Side-chain swaps in a minibinder against a Vibrio HipA N-terminal subdomain 1 protein

The target is a HipA N-terminal subdomain 1 domain-containing protein from Vibrio.

Target sequence: MSQHRFQSQNNQLHVLCGWDRPLQGFFLVIDRDGTFESTPIYSNLYEDTPHPKTFDGFAVVLARFGIDMPSGLLEALASDKALNTGNSINRWT

Starting minibinder: MSSELKKAIFRLKKKAREVLPENPEALRLLDVIVRRLLSAMEKSPRKLIEYAKEYEEDLVANLEDPEEVEAVKEAFREFEEELRRLAEEEEQ

A model of the two together, with the target as the first chain:
Amino acid sequence: MSQHRFQSQNNQLHVLCGWDRPLQGFFLVIDRDGTFESTPIYSNLYEDTPHPKTFDGFAVVLARFGIDMPSGLLEALASDKALNTGNSINRWT
Amino acid sequence: MSSELKKAIFRLKKKAREVLPENPEALRLLDVIVRRLLSAMEKSPRKLIEYAKEYEEDLVANLEDPEEVEAVKEAFREFEEELRRLAEEEEQ
Repeated sequence: MSQHRFQSQNNQLHVLCGWDRPLQGFFLVIDRDGTFESTPIYSNLYEDTPHPKTFDGFAVVLARFGIDMPSGLLEALASDKALNTGNSINRWT
Repeated sequence: MSSELKKAIFRLKKKAREVLPENPEALRLLDVIVRRLLSAMEKSPRKLIEYAKEYEEDLVANLEDPEEVEAVKEAFREFEEELRRLAEEEEQ
């Protein structure tokens, strides 16, 4: 899977999103920054369409949590899908 | 088959969790991987082996300690062997 990691602007939340090549879909997980709790703040797996072929629905989720997407993230995610990118780790600031 | 696959996935989770450091990013990715495998149980044991090989690479990329890397790889190897046995039983 491609892994895109960034923090919310107030540094309270951590986002992990990407393209899951095995399952051919996008994913999104939101956690409290700096900790692991078994229940995340948000997970794509509880959606009716848990692995969508576009990121637009997850962009709406991020906006609902007040989280700004880093510049260039949407382009990188589209490229990951188009290239069917495997293991990669990207940290955004 | 579904019950045995679920048990195997939870054994993988337990073994990998025991050997991972207290590292929130690696622990979250392990949880993502486990949930992805659970959501894909309707496939086949051989398909889950293919997924596990990719997910192993994704998880170990978050680790810097070679001993932790090797311990995670061992947990995935045991999981794949278990699934291989289930696949052979299904094919008979």

All structures and binding effects described here are computed predictions, not measurements.

The first trial makes the binder swaps Pro24→Arg + Glu25→Asp + Asp31→Asn in helix 2. Pro24 rests on the target's Gly34 and Thr35, Glu25 pairs with its Arg5 and Arg91, and Asp31 lies against its Phe36. In silico, the set should leave affinity about the same, so the starting design remains the current lead. Asp25 keeps the salt bridges and Asn31 hydrogen-bonds to the target's Phe36 backbone, while binder Arg28 trades target Asp31 for Asp33. These look like roughly even exchanges.

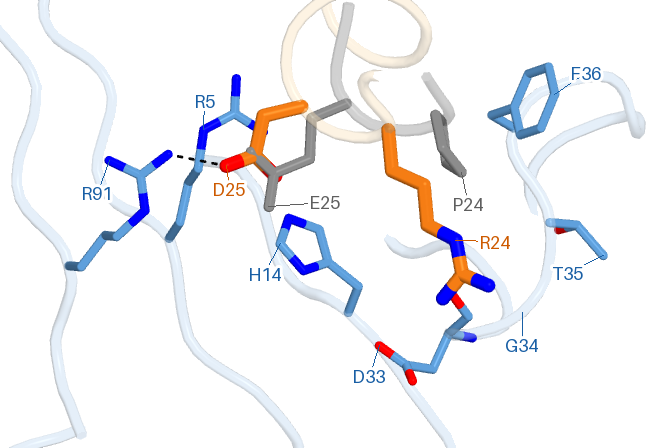
Glu25→Asp and Pro24→Arg near target Arg5, Gly34 and Arg91, with old side chains gray, new ones orange and target residues blue. These views use one predicted model apiece and draw its polar contacts as dashes; the discussion ignores those that don't recur across predictions.

Trial 2 is Leu29→Thr + Tyr51→Ile + Asn62→Trp. Leu29 touches the target's Met1, Tyr51 covers its Pro22 and Leu23, and Asn62 hydrogen-bonds to its Gln3 and Arg5. With these swaps, the binder is predicted to hold the target far more loosely. Thr29 finds hydrogen bonds and Trp62 spreads over the target's strands, but Ile51 misses Leu23 and binder Pro24 loses its packing. The bulky indole may shift the binder, though no swap is isolated.

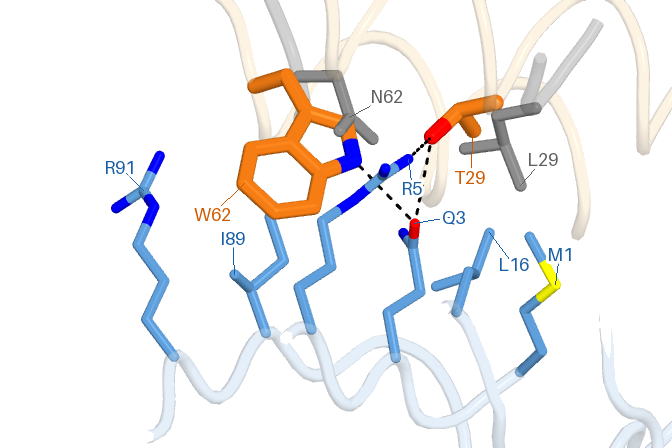
Asn62→Trp and Leu29→Thr beside target Met1, Gln3, Arg5 and Ile89.

Trial 3 is Leu27→Tyr + Arg28→Tyr + Val32→Phe + Ala40→Ile, all in helix 2. Leu27 and Arg28 both meet target Phe36, and Arg28 also pairs with target Asp31; Val32 and Ala40 only graze the surface. For predicted binding, this is a large step backward. The model cannot place the binder reliably, perhaps because the added aromatic rings crowd this face.

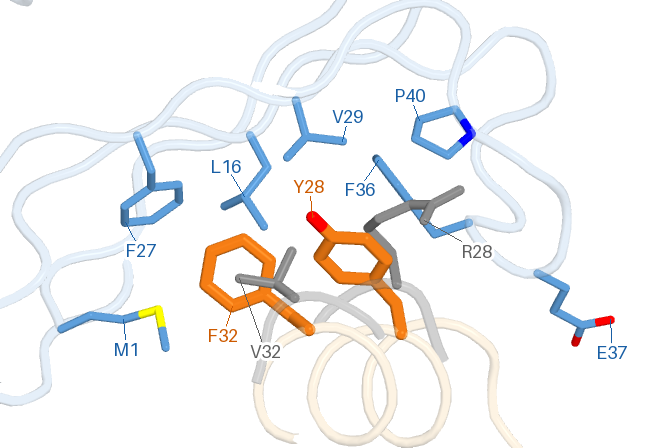
Arg28→Tyr and Val32→Phe with target Phe27, Val29 and Phe36.

Trial 4 is Tyr55→His in helix 3, where the tyrosine sits against the target's Met1 and Pro22 and hydrogen-bonds to its Asp20. In silico, the swap should lower affinity sharply. No dependable binding mode emerges. Histidine is probably too short to supply the same combination of packing and hydrogen bonding.

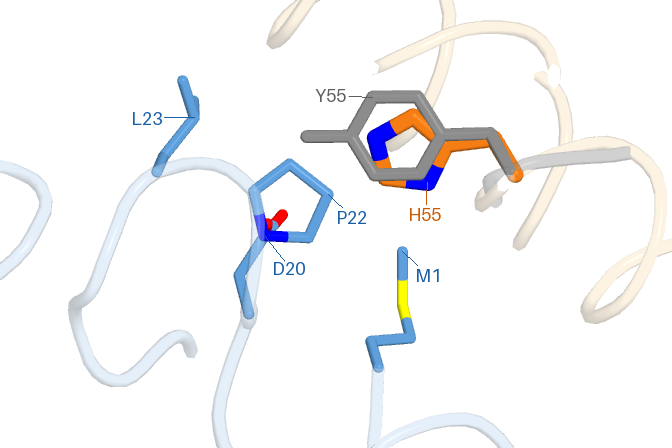
Tyr55→His laid onto the earlier design's pose, near target Met1, Asp20 and Pro22.

Trial 5 is Glu54→Gln + Tyr55→Met + Asp58→Ser. Flanking that tyrosine, Glu54 pairs with target Arg21, and Asp58 hydrogen-bonds to the backbone of target Met1. The variant is expected to bind much more loosely. Ser58 keeps the backbone bond, but the salt bridge disappears and Met55 finds no lasting partner. Either loss could contribute.

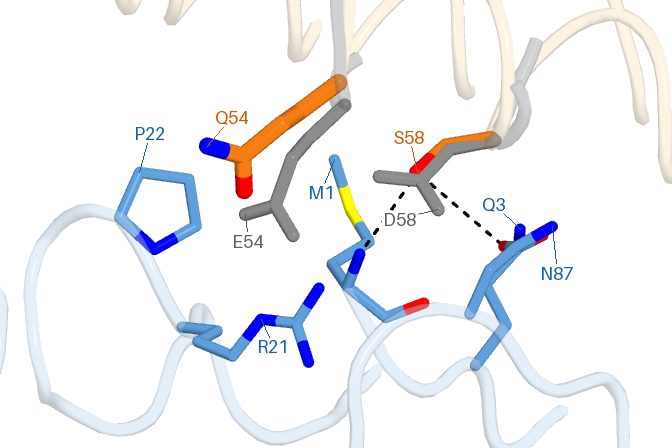
Asp58→Ser and Glu54→Gln with target Met1, Arg21 and Asn87.

Trial 6 is Asp58→Phe alone, replacing the aspartate bonded to the target's Met1 and Gln3. In computed binding, it falls far behind the current lead. The ring lies against target Met1 and Asn87, but the hydrogen bonds are gone and some helix 2 contacts lapse. Nonpolar contact seems a poor substitute for a polar group at the target's amino terminus.

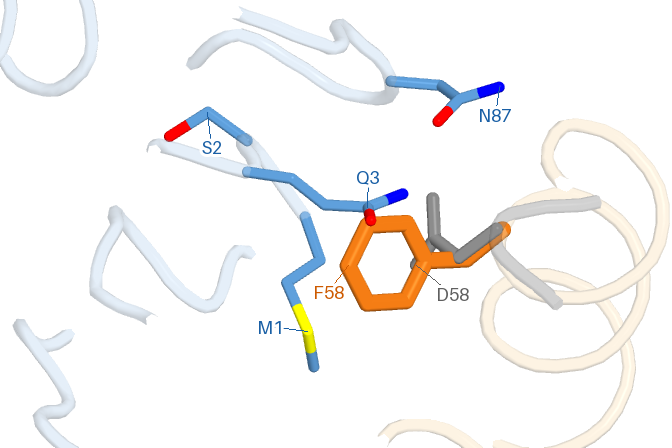
Asp58→Phe beside target Met1, Gln3 and Asn87.

Trial 7 is Leu29→Arg + Glu54→Asp + Ala61→Ser, whose original residues touch the target's Met1, Arg21 and Ile89, respectively. In silico, these swaps should lower affinity greatly. The complex is too uncertain to read contacts from, though a positive charge close to the target's amino terminus and Arg5 is a plausible liability.

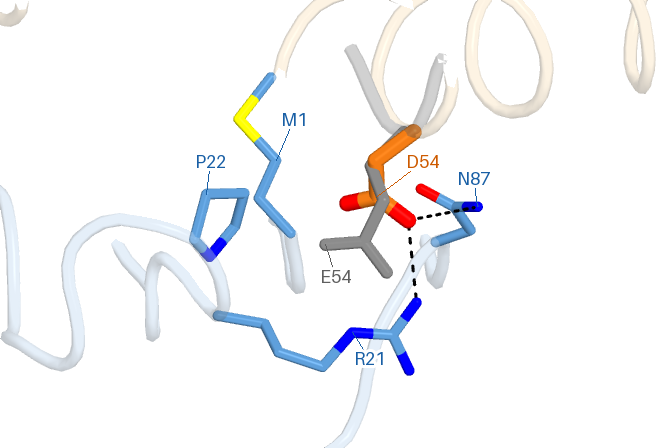
Glu54→Asp near target Arg21 and Pro22.

Trial 8 is Glu57→Gln, at a helix 3 position that just brushes target Asn87. With the amide in place, the binder is predicted to bind more loosely. Gln57 is equally peripheral, and the distant salt bridge from binder Glu25 to target Arg5 drops out. The local contacts do not explain the result.

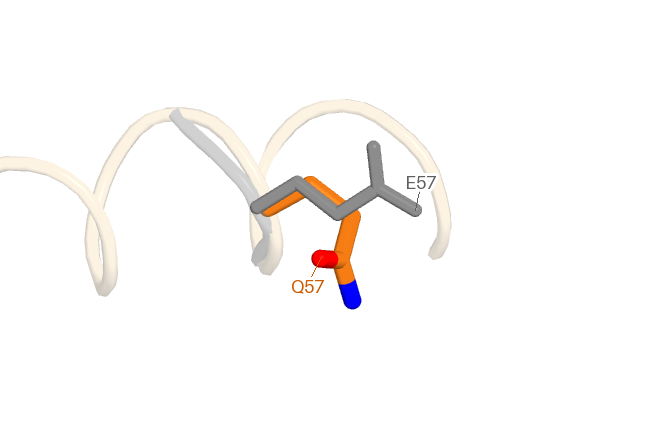
Glu57→Gln, with no target residue close enough to draw.

Trial 9 is Leu29→Ile + Asp31→Gln + Glu54→Asp + Tyr55→Ala. Between them, the old side chains touch the target's Met1, Phe36 and Asp20 through Pro22. For modelled binding, this is a major setback. Ile29 and Gln31 add contacts, but Asp54 no longer pairs with target Arg21 and Ala55 falls out of contact. Given trial 4, the missing tyrosine is a likely contributor.

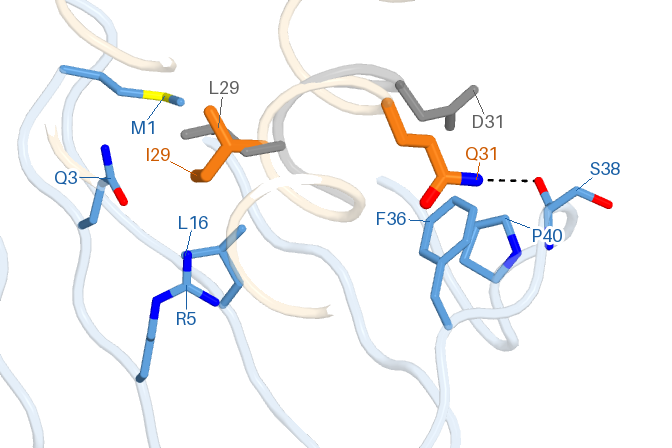
Leu29→Ile and Asp31→Gln with target Met1, Leu16, Phe36 and Ser38.

Trial 10 is Pro24→Val, where the proline meets the target's Gly34 and Thr35. In silico, affinity should fall steeply. Valine only skims the loop, and binder Arg28 rearranges, losing its salt bridge to target Asp31. That bridge also went in trial 1 without net cost, so the size of the drop is hard to explain.

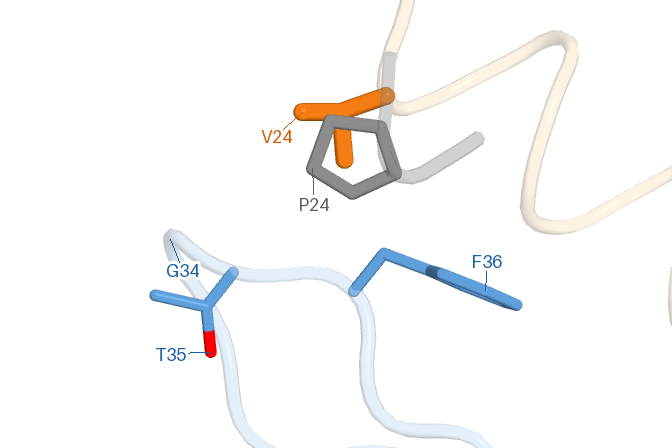
Pro24→Val beside target Gly34, Thr35 and Phe36.

Trial 11 is Pro24→Ser + Leu27→Ala + Glu57→Ala + Asp58→Tyr. The first pair contact the target's Gly34 to Phe36 loop, while Glu57 lies near its Asn87 and Asp58 holds its Met1. The resulting binder is expected to bind far more weakly. Tyr58 gains contacts, including target Gly86, but Ser24 disengages and binder Arg28 sheds packing. Losses along helix 2 may outweigh anything the ring adds.

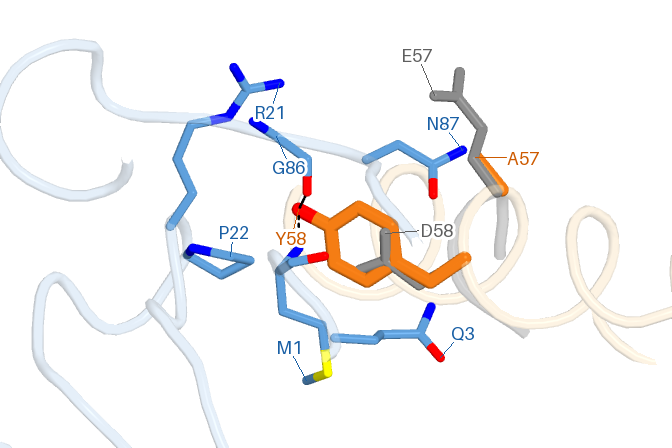
Asp58→Tyr and Glu57→Ala with target Met1, Pro22, Gly86 and Asn87.

Trial 12 is Pro24→Arg + Glu25→Ser + Glu54→Ala, changing the loop-facing proline and the acids paired with target Arg5, Arg91 and Arg21. In predicted binding, it is a long step back from the current lead, and no trustworthy pose results. Since Arg24 was tolerated in trial 1, the missing carboxylates are the likelier cause.

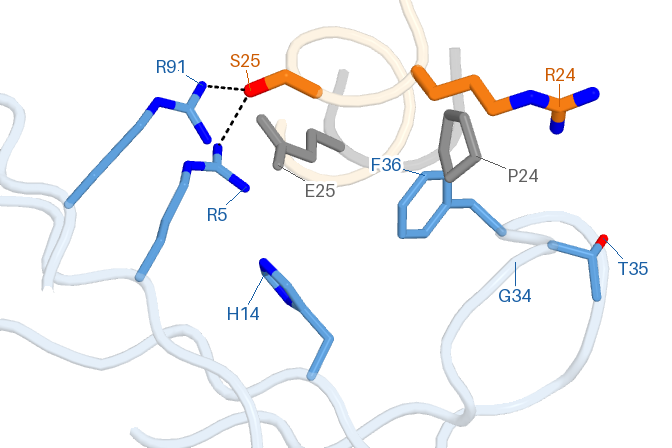
Glu25→Ser and Pro24→Arg near target Arg5, Gly34 and Arg91.

Trial 13 is Arg35→Ile + Ala40→Gly + Asp58→Asn + Ala61→Glu. The originals lie, in order, by the target's Leu45, Leu23, Met1 and Ile89. In silico, the set should cut affinity substantially. Contacts mostly persist and Asn58 adds hydrogen bonds, so they offer little explanation. Glycine may destabilize helix 2, or the charge at position 58 may matter.

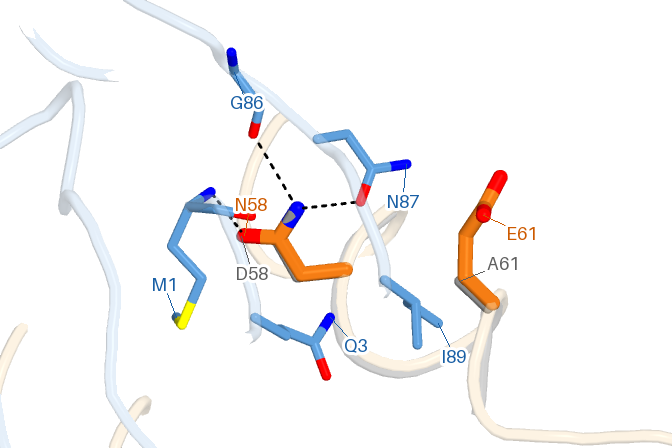
Asp58→Asn and Ala61→Glu with target Met1, Asn87 and Ile89.

Trial 14 is Pro24→Ser + Glu25→Asp + Ser39→Gln. Pro24 sits on the target's Gly34 and Thr35, Glu25 bridges its Arg5 and Arg91, and Ser39 grazes its Leu23. This variant is predicted to bind much less tightly. Asp25 keeps its partners and Gln39 reaches target Pro50, but Ser24 leaves the loop. Asp25 was tolerated earlier, so suspicion falls on the other swaps.

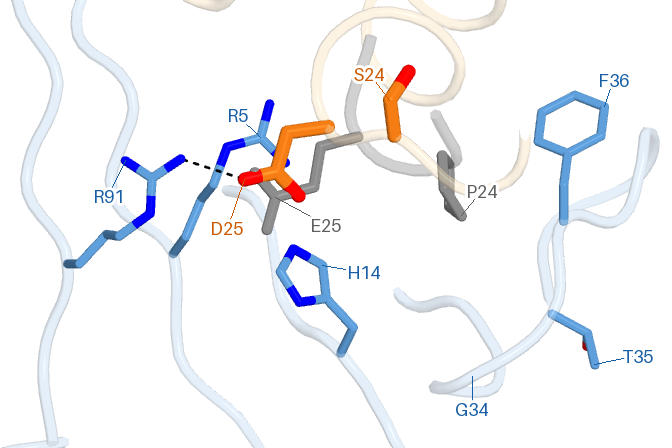
Glu25→Asp and Pro24→Ser near target Arg5, Thr35 and Arg91.

Trial 15 is Ala40→Leu + Ala61→Ser + Asn62→Val. Ala40 scarcely reaches the target's Leu23, Ala61 rests on its Ile89, and Asn62 bonds to its Gln3 and Arg5. For predicted binding, this is an improvement, and the variant becomes the current lead. Leu40 now packs against target Leu23 and Ser61 hydrogen-bonds to target Asn87. Together these may more than repay the hydrogen bonds that Val62 gives up.

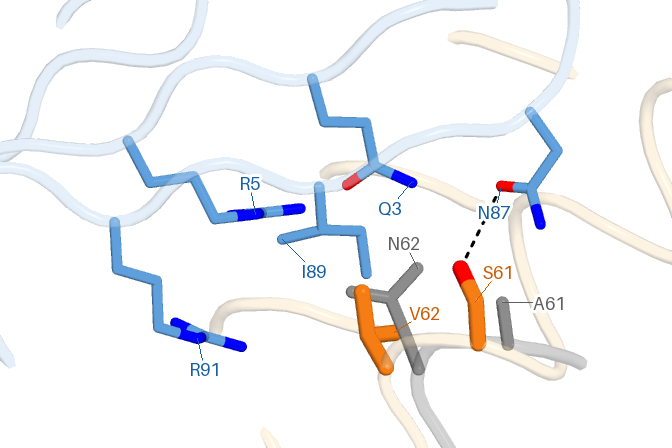
Asn62→Val and Ala61→Ser with target Gln3, Arg5, Asn87 and Ile89.

Trial 16 adds Arg36→Thr in helix 2, where the arginine pairs with target Asp20 and leans on target Leu23. In silico, the swap should raise affinity, and it is carried forward. Thr36 makes only glancing contact, while binder Arg28 shifts to target His14 and the backbone of Arg32 and Gly34. Perhaps confining a long, charged side chain here cost more than its salt bridge returned.

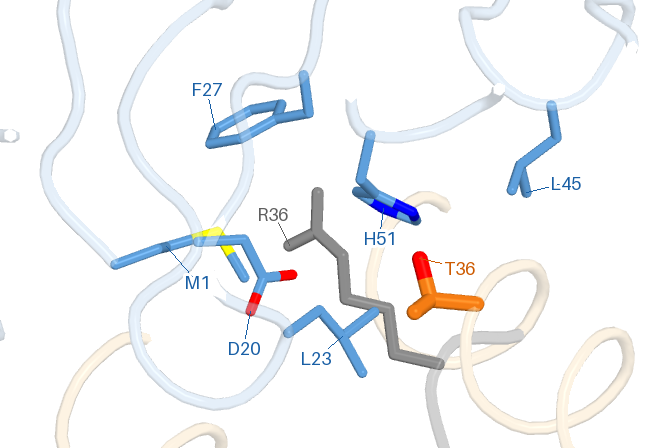
Arg36→Thr among target Asp20, Leu23, Leu45 and His51.

Trial 17 is Glu25→Asp + Asp31→Asn + Lys47→Phe + Tyr51→Val. In the current lead, Glu25 pairs with the target's Arg91, Asp31 touches its Phe36, Tyr51 covers its Pro22 and Leu23, and Lys47 has no consistent partner. With these swaps, the binder is predicted to bind more tightly, so all are kept. Phe47 takes over target Leu23 while Val51 retains Pro22; Asp25 pairs with target Arg5 as well as Arg91, and Asn31 bonds to the Phe36 backbone. Asp25 and Asn31 were part of a neutral set in trial 1, which hints at the helix 3 repacking without isolating it.

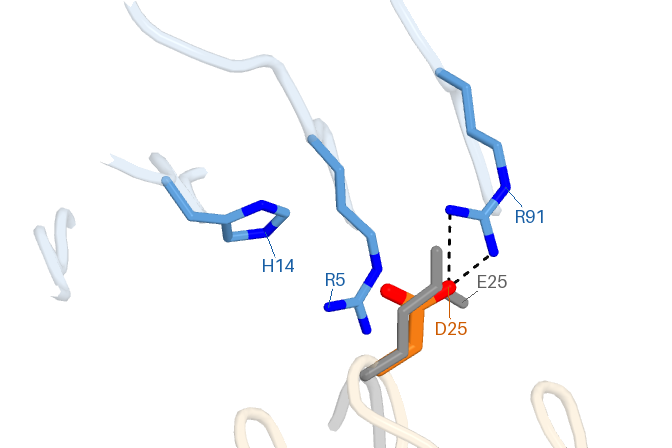
Glu25→Asp with target Arg5, His14 and Arg91.

Trial 18 is Pro24→Arg alone, with the proline now resting on target Phe36. In computed binding, it is neither a gain nor a loss, and the proline stays. Arginine lies against the same ring, apparently gaining nothing from its charge.

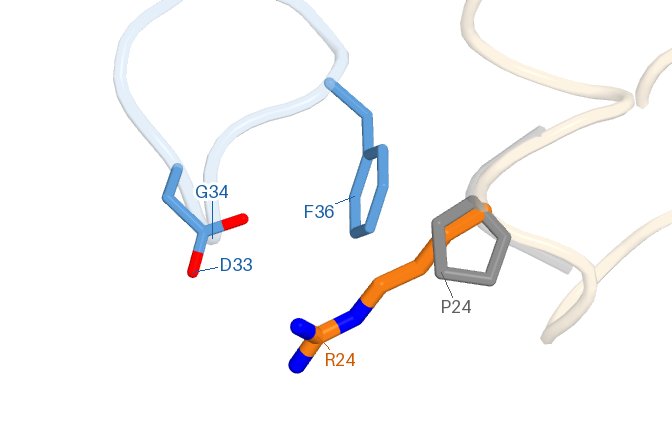
Pro24→Arg beside target Asp33, Gly34 and Phe36.

The best design overall comes from trial 17 and is predicted to bind far better than the start, with a confidently modelled interface. It carries Glu25→Asp + Asp31→Asn + Arg36→Thr + Ala40→Leu + Lys47→Phe + Tyr51→Val + Ala61→Ser + Asn62→Val.

Final sequence: MSSELKKAIFRLKKKAREVLPENPDALRLLNVIVRTLLSLMEKSPRFLIEVAKEYEEDLVSVLEDPEEVEAVKEAFREFEEELRRLAEEEEQ

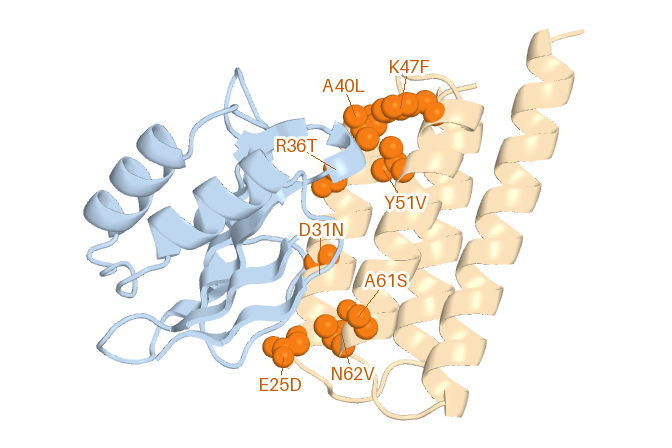
The whole final complex, with the target pale blue, the binder pale orange and side chains that differ from the start as orange spheres.

On helix 3, the predictions favor tyrosine at 55 against the target's Met1, Asp20 and Pro22, and aspartate at 58 for its amino terminus. Single swaps support both, along with glutamate at 57. On helix 2, they favor threonine over arginine at 36, and proline or arginine over valine at 24.

The remaining preferences rest on combined swaps and are less certain. The models favor acids at binder positions 25 and 54 facing the target's arginines, with binder Leu27, Arg28 and Asn31 gathered around target Phe36. They also favor hydrophobic side chains at 40, 47 and 51 over target Pro22 and Leu23, a small hydrogen-bonding residue at 61 for target Asn87, and a compact nonpolar one at 62 for target Ile89. They argue against stripping those acids, shortening Tyr55, placing an aromatic ring at 58 or crowding the middle of helix 2 with bulky rings.